Side-chain swaps in a minibinder modelled against a Thioalkalivibrio cupin

The target was a cupin from Thioalkalivibrio, with the sequence: MRVITQNEHEFHPMGSDSDLEVCMVREAENGGISGFIRIRKGATLPRHRHIDAEETYMIKGRMDLGDGRIAQAGDYLVMDPDEVHEMVAMEDSLFFVTAHKGVEWL

The starting minibinder was: MFEEHKAFALKVRNRKYQRALFYLIQDLEYLAGKMKRKAAAGDRAGYEKAKGLYEETYRALVELIEKVKREEPQ

This is the structural model for those sequences.
Amino acid sequence: MRVITQNEHEFHPMGSDSDLEVCMVREAENGGISGFIRIRKGATLPRHRHIDAEETYMIKGRMDLGDGRIAQAGDYLVMDPDEVHEMVAMEDSLFFVTAHKGVEWL
Amino acid sequence: MFEEHKAFALKVRNRKYQRALFYLIQDLEYLAGKMKRKAAAGDRAGYEKAKGLYEETYRALVELIEKVKREEPQ
Repeated sequence: MRVITQNEHEFHPMGSDSDLEVCMVREAENGGISGFIRIRKGATLPRHRHIDAEETYMIKGRMDLGDGRIAQAGDYLVMDPDEVHEMVAMEDSLFFVTAHKGVEWL
Repeated sequence: MFEEHKAFALKVRNRKYQRALFYLIQDLEYLAGKMKRKAAAGDRAGYEKAKGLYEETYRALVELIEKVKREEPQ
């Protein structure tokens, strides 16, 4: 068993985009990843394709899912393989992601 | 993308180095996508900025890999 405490979380801007940050907690040999995403109100999680299934749990905030639906704190999402979307933060948001193989940025 | 670098990073024993390697790889993947998006949008300045960051990040990845190889020899 391995524990990563909240005080050990280190958020890094994605590609120097300070409004979109990631805290990685798991990397797997097959390309699977798990981590926390922190995104500022008004910022976009850019268009991407999911290589394999990905599960997301909303911890804080509200995200526009790009199809008229809104995800908010307490919501669970599952993305299917090859699904393409972008998401926009309606408020400062935090969510946990666990992906079998990650994404391709478009 | 970067499969060989990811495989190397998984075997690194020092966890701070391992974490740094994975963040650099993620940044490269993200920046490659950003370059494509900026190019498709005709955003020349955005493309050149993303390309510069990509090149700087790639250089940092190579340097960290070499440092790790010296400190964790086979």

All structures and outcomes were computed rather than measured, with each effect inferred by comparing predicted interfaces.

1. Swapping binder Asp27 to Asn, in the second helix, lowered predicted affinity relative to the starting design, which served as the template. Aspartate had rested against target Gly15 and hydrogen bonded to its backbone. Asparagine kept the bond but lost the close fit, suggesting that even an amide of similar size was an imperfect substitute. The template was retained.

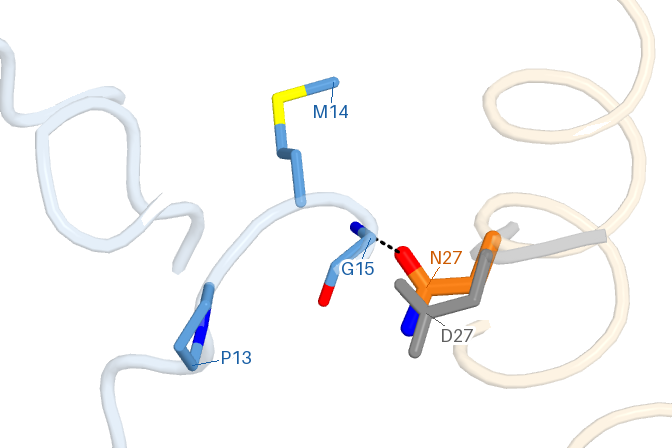
Asp27 to Asn beside target Pro13, Met14 and Gly15, with the old side chain gray, the new one orange and target residues blue. Here and below, any dashes link polar atoms that lie close in one sampled model; some don't hold up in repeat predictions, and the text doesn't count them.

2. Binder Glu29 to Val left predicted affinity about level. Both side chains only grazed target Trp105, so this second-helix position seemed too peripheral for the loss of charge to matter. The swap was not kept.

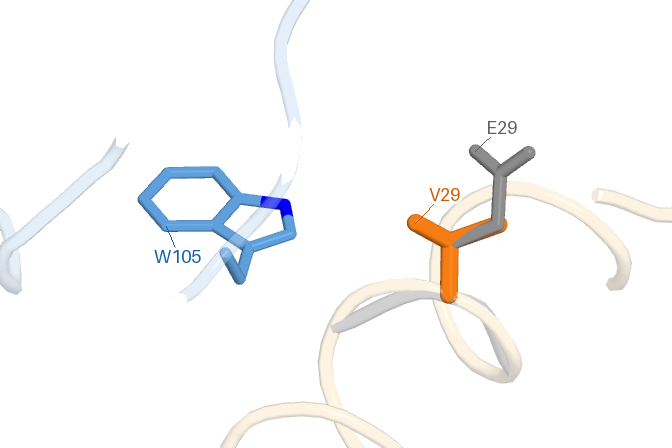
Glu29 to Val near target Trp105.

3. With binder Lys34 to Arg and Arg37 to Leu, predicted affinity fell. Lys34 had formed a salt bridge with target Asp17, whereas arginine, though still positive, merely brushed target Pro46. Arg37 had lain against target Pro46 and Leu106 and hydrogen bonded to the Leu106 backbone, while the shorter, nonpolar leucine found no stable partner. Binder Tyr30 also lost its packing against Asp17. Either swap could have been responsible, and both were dropped.

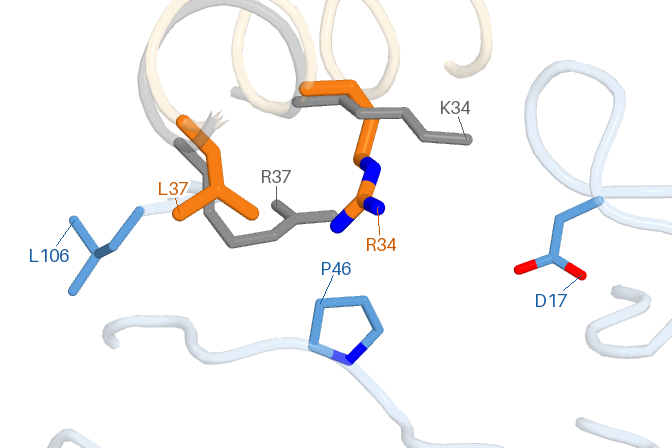
Lys34 to Arg and Arg37 to Leu, with target Asp17, Pro46 and Leu106.

4. Binder Asp27 to Pro made little difference to predicted affinity, but the mutant adopted another pose. The contacts with target Gly15 disappeared, and proline lay against target Phe36 and Phe96 instead. Because proline tends to disrupt helices and the binder had moved, this was no evidence that the original interface tolerated it. The template stood.

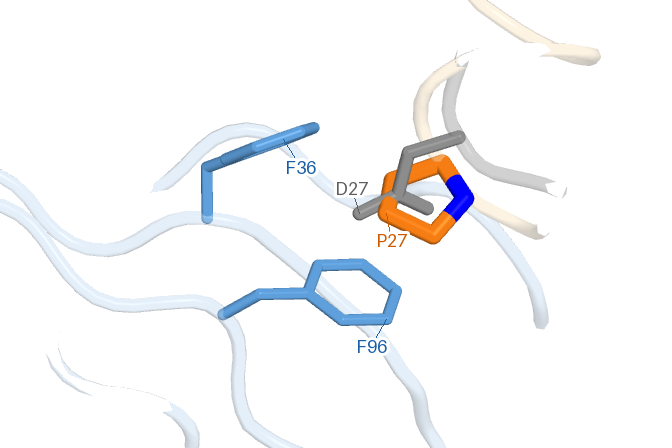
Asp27 to Pro with target Phe36 and Phe96, the old binder overlaid on the new pose.

5. Pairing binder Tyr30 to Phe with Gly33 to Asp caused a large fall in predicted affinity, and the mutant could not be placed reliably. Tyr30 had nestled among target Met14, Gly15, Asp17, Leu20, Pro46 and Trp105 and hydrogen bonded to Asp17, while Gly33 had skimmed target Trp105 and Leu106. Phenylalanine lacks the bonding hydroxyl, and aspartate adds bulk and charge beside nonpolar residues. These possible causes could not be separated, and neither swap was kept.

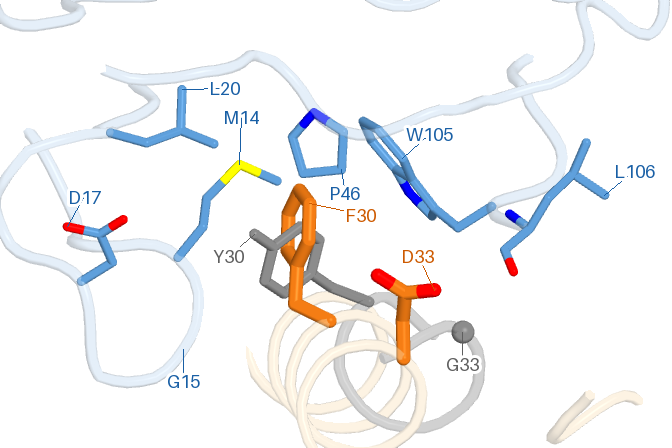
Tyr30 to Phe and Gly33 to Asp, with target Met14, Gly15, Asp17, Leu20, Pro46, Trp105 and Leu106.

6. Predicted affinity rose with binder Gln26 to Met. Glutamine, midway along the second helix, had touched only target Met24, but methionine also reached target Met14 and Val22. A flexible, nonpolar side chain probably suited this hydrophobic patch better than an amide did, outweighing the loss of a hydrogen bond from binder Tyr23 to the backbone of target Glu10. This mutant became the template.

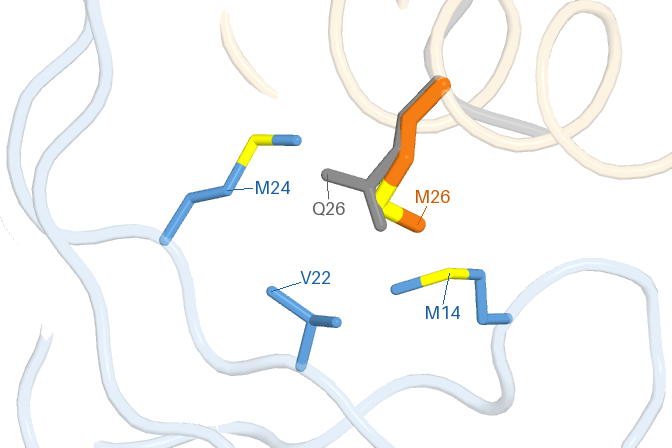
Gln26 to Met among target Met14, Val22 and Met24.

7. Binder Asp27 to Ala sharply reduced predicted affinity. Alanine could not make aspartate's hydrogen bond to the backbone of target Gly15 and hardly reached that residue. Elsewhere, binder Met26 parted from target Met14, binder Tyr30 left Gly15, and binder Arg37 lost its bond to the target Leu106 backbone. Aspartate therefore seemed to help seat the helix in this pose, and it was retained.

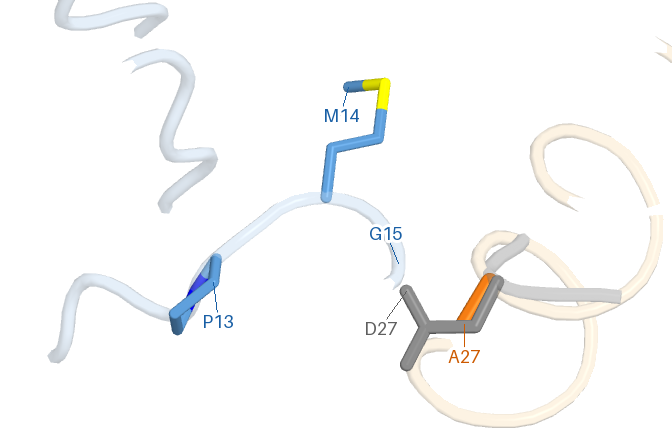
Asp27 to Ala beside target Pro13, Met14 and Gly15.

8. The mutant combining binder Gln18 to Arg and Lys69 to Glu raised predicted affinity. Gln18, early in the second helix, had lacked a persistent contact, whereas the long, positive arginine lay along target Glu27 and formed a salt bridge with it. Binder Arg19 gained packing and a backbone hydrogen bond at target Val25, and binder Arg15 came to rest against target Arg2. Position 69, in the third helix, had no lasting target contact before or after. The salt bridge was the likelier explanation, although neither swap was tested alone. Both entered the template.

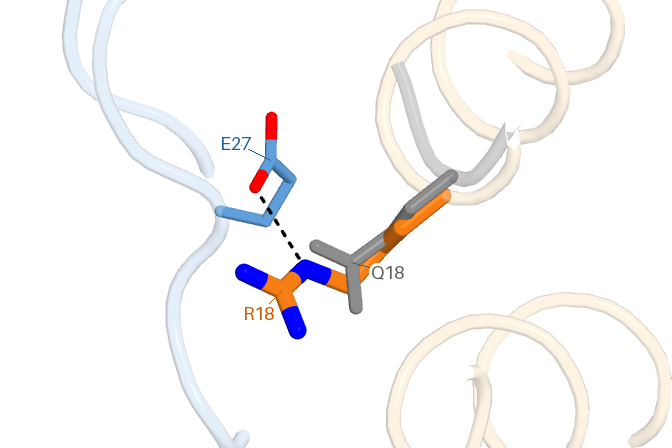
Gln18 to Arg with target Glu27.

9. Binder Tyr23 to Val together with Glu29 to Lys lowered predicted affinity. Tyrosine had covered target His12, Val22 and Met24 and hydrogen bonded to the backbone of the latter two. The small, nonpolar valine kept only the packing with His12 and Met24. Binder Arg18 also lost packing against target Glu27, and binder Phe22 against target Gly31 and Ile33. Lys29 remained marginal, grazing target Val103 as well as Trp105, so the missing tyrosine was the more plausible cause. Both swaps were discarded.

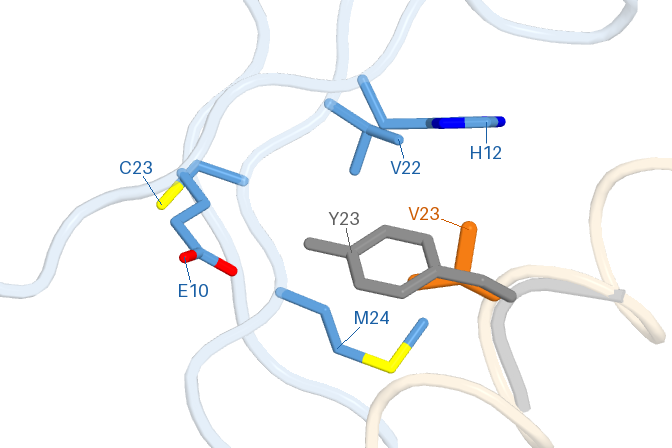
Tyr23 to Val with target Glu10, His12, Val22, Cys23 and Met24.

10. Predicted affinity fell steeply with binder Tyr30 to Val. Valine still met target Met14, Gly15 and Trp105, but it no longer reached Asp17, Leu20 or Pro46 and had no hydroxyl to offer Asp17. Farther along the helix, binder Arg18, Arg19 and Phe22 also lost contacts. The site appeared to need tyrosine's reach and polar tip, so the template was unchanged.

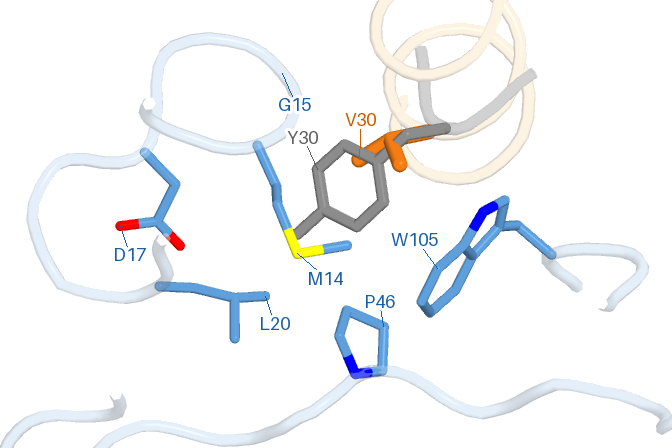
Tyr30 to Val among target Met14, Gly15, Asp17, Leu20, Pro46 and Trp105.

11. Binder Asp27 to Val produced a large drop in predicted affinity. The hydrogen bond to target Gly15 gave way to glancing contact with target Pro13, Met14 and Gly15. Binder Tyr23 gained a bond to the Pro13 backbone, but binder Arg19 lost its bonds to the backbone of target Met24 and Val25. A branched hydrocarbon seemed poorly matched to the loop's polar backbone, and it was not adopted.

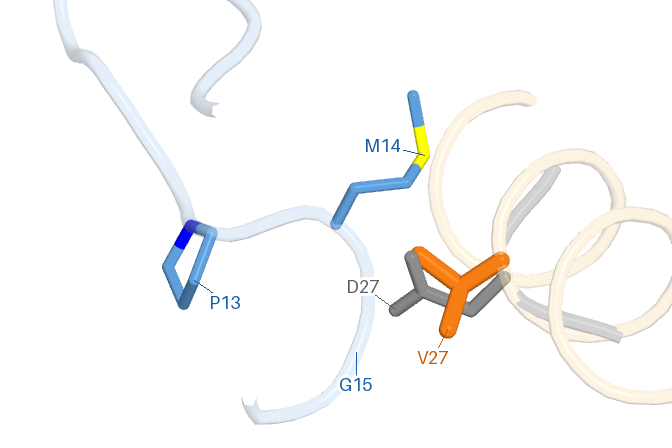
Asp27 to Val beside target Pro13, Met14 and Gly15.

12. When binder Tyr30 to Val was combined with Leu31 to Asn, predicted affinity fell far below that of the template. Valine again reached only target Met14, Gly15 and Trp105, and asparagine scarcely met Gly15, against which leucine had rested. The salt bridge between binder Lys34 and target Asp17 was also among the losses. Since Val30 alone had caused a large fall, it could account for this one. The pair was set aside.

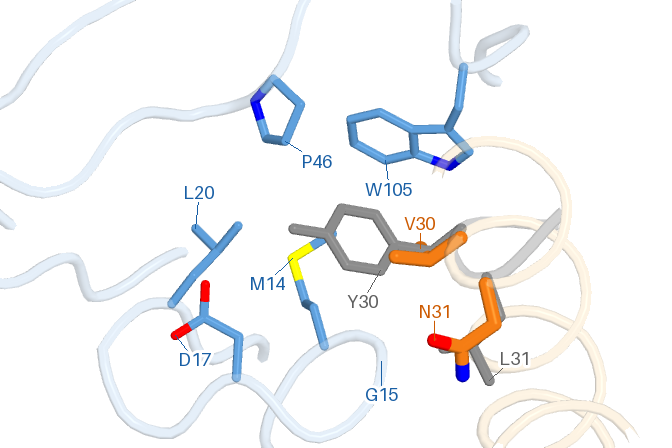
Tyr30 to Val and Leu31 to Asn, with target Met14, Gly15, Asp17, Leu20, Pro46 and Trp105.

13. On its own, binder Leu31 to Asn left predicted affinity essentially unchanged. Leucine's packing against target Gly15 dwindled to a light touch, which implied that this contact contributed little and that Val30 had driven the preceding result. The template kept its leucine.

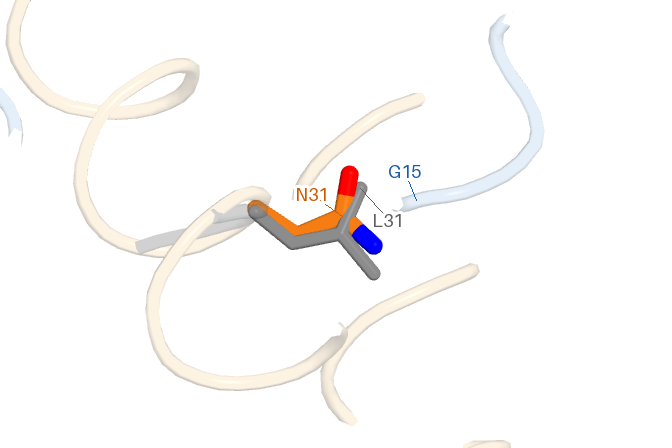
Leu31 to Asn near target Gly15.

14. Binder Tyr30 to Leu with Arg37 to Gln cut predicted affinity severely. Of tyrosine's partners, leucine retained only target Met14 and Trp105, and the bond to Asp17 was gone. Glutamine, shorter than arginine, lost target Pro46 and the backbone bond to Leu106, which it now only brushed. Binder Leu10 gained contact with target Ala28, but binder Arg18, Arg19 and Phe22 lost contacts. The result agreed with a need for tyrosine, though Gln37 may have shared the blame. Neither swap was carried forward.

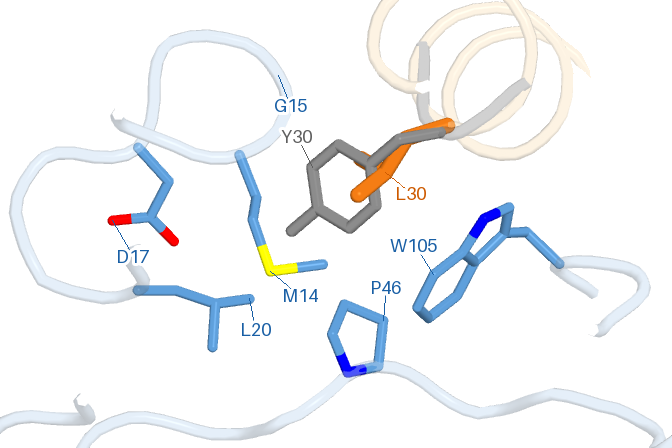
Tyr30 to Leu among target Met14, Gly15, Asp17, Leu20, Pro46 and Trp105.

15. A large fall in predicted affinity followed binder Phe22 to Tyr and Tyr23 to Trp. Phe22 had fitted against target Met24, Glu27, Gly31 and Ile33; tyrosine gave up Gly31 but hydrogen bonded to the backbone of target Ala28. Trp23 added contact with target Cys23 yet lost the bonds to the Val22 and Met24 backbone. Binder Arg19 also lost its bond to Met24 and its packing against Glu27. The larger rings may have traded valuable polar contacts for less useful ones, and the template was retained.

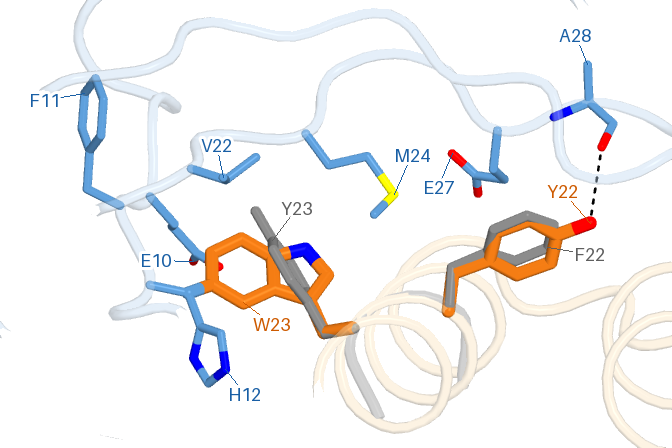
Phe22 to Tyr and Tyr23 to Trp, with target Glu10, Phe11, His12, Val22, Met24, Glu27 and Ala28.

16. With binder Tyr23 to Ser and Asp27 to Trp, predicted affinity fell drastically, and no trustworthy pose emerged. Serine was presumably too short to replace tyrosine across target His12, Val22 and Met24, and tryptophan too bulky for aspartate's place against target Gly15. Without a reliable structure, both explanations remained conjecture. The mutant was dropped.

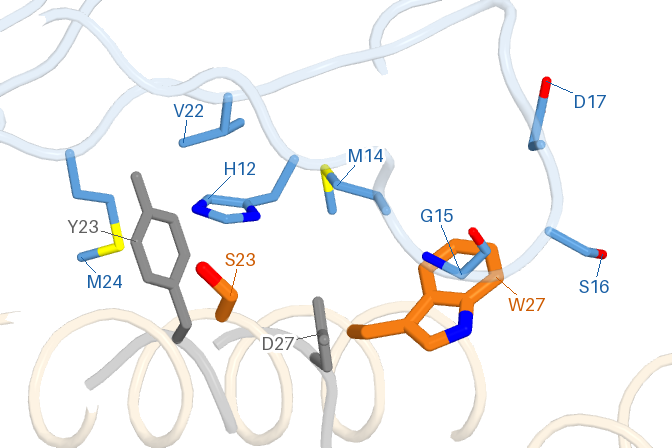
Tyr23 to Ser and Asp27 to Trp, with target His12, Met14, Gly15, Ser16, Asp17, Val22 and Met24.

17. Binder Phe22 to Leu plus Asp27 to Ile greatly lowered predicted affinity. The smaller leucine held target Met24 and Glu27 but fell short of Gly31 and Ile33. Isoleucine leaned on target Met14 in place of bonding to Gly15. As with Val27, binder Tyr23 acquired a bond to the backbone of target Pro13, and here both it and binder Arg19 lost their bonds to Met24. This resemblance pointed to position 27 without clearing Leu22. Neither swap was kept.

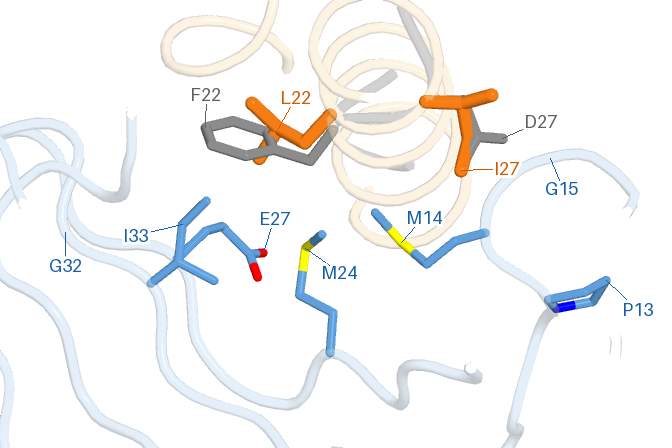
Phe22 to Leu and Asp27 to Ile, with target Pro13, Met14, Gly15, Met24, Glu27, Gly32 and Ile33.

18. Predicted affinity dropped markedly for binder Phe22 to Trp with Asp27 to Tyr. Tryptophan kept target Met24, Glu27 and Gly31 but lost Ile33, which binder Met26 now touched. Tyr27 lay against target Met14 and made no bond to Gly15. Binder Tyr23 again shifted its bonding from target Met24 to Pro13, and binder Arg19 lost its own bond to Met24. Extra aromatic surface apparently could not replace these interactions, though the effects of the two swaps were inseparable. The template stood.

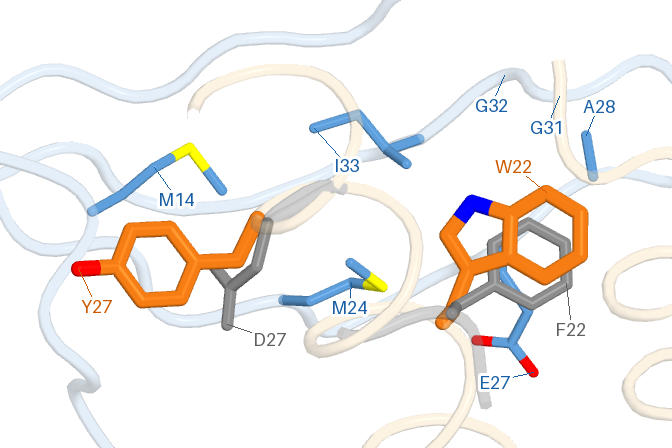
Phe22 to Trp and Asp27 to Tyr, with target Met14, Met24, Glu27, Ala28, Gly31, Gly32 and Ile33.

The best design overall was mutant 8, which carried Gln18 to Arg, Gln26 to Met and Lys69 to Glu. Its predicted affinity was far above that of the starting design, and its interface was modelled with confidence. Its sequence was: MFEEHKAFALKVRNRKYRRALFYLIMDLEYLAGKMKRKAAAGDRAGYEKAKGLYEETYRALVELIEKVEREEPQ

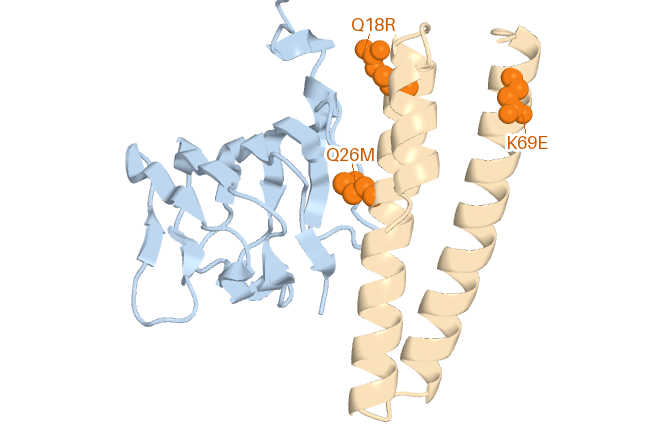
The final complex, with the target pale blue, the binder pale orange and the side chains that differ from the start shown as orange spheres.

The predictions favored a binder whose second helix joined a hydrophobic center to well-placed polar groups. At the center, they favored methionine at binder position 26, against target Met14, Val22 and Met24, and tyrosine at position 30, reaching from target Trp105 and Leu20 to a hydrogen bond with Asp17. Aspartate was the best residue tried at position 27 for meeting the target Gly15 backbone in this pose. Binder Phe22, against target Met24 and Ile33, and binder Tyr23, bonded to the strand backbone, also appeared worth preserving, although they were only ever changed in paired swaps.

On the flanks, the favored design placed positive side chains opposite target carboxylates, with binder Arg18 and Arg19 facing Glu27 and binder Lys34 facing Asp17, while binder Arg37 bonded to the target Leu106 backbone. Binder positions 29 and 31 tolerated the single swaps tried. The predictions argued against aliphatic replacements for Tyr30, nonpolar or bulky residues at position 27, and added packing that came at the expense of hydrogen bonds to the target's Gly15, Val22 and Met24 backbone.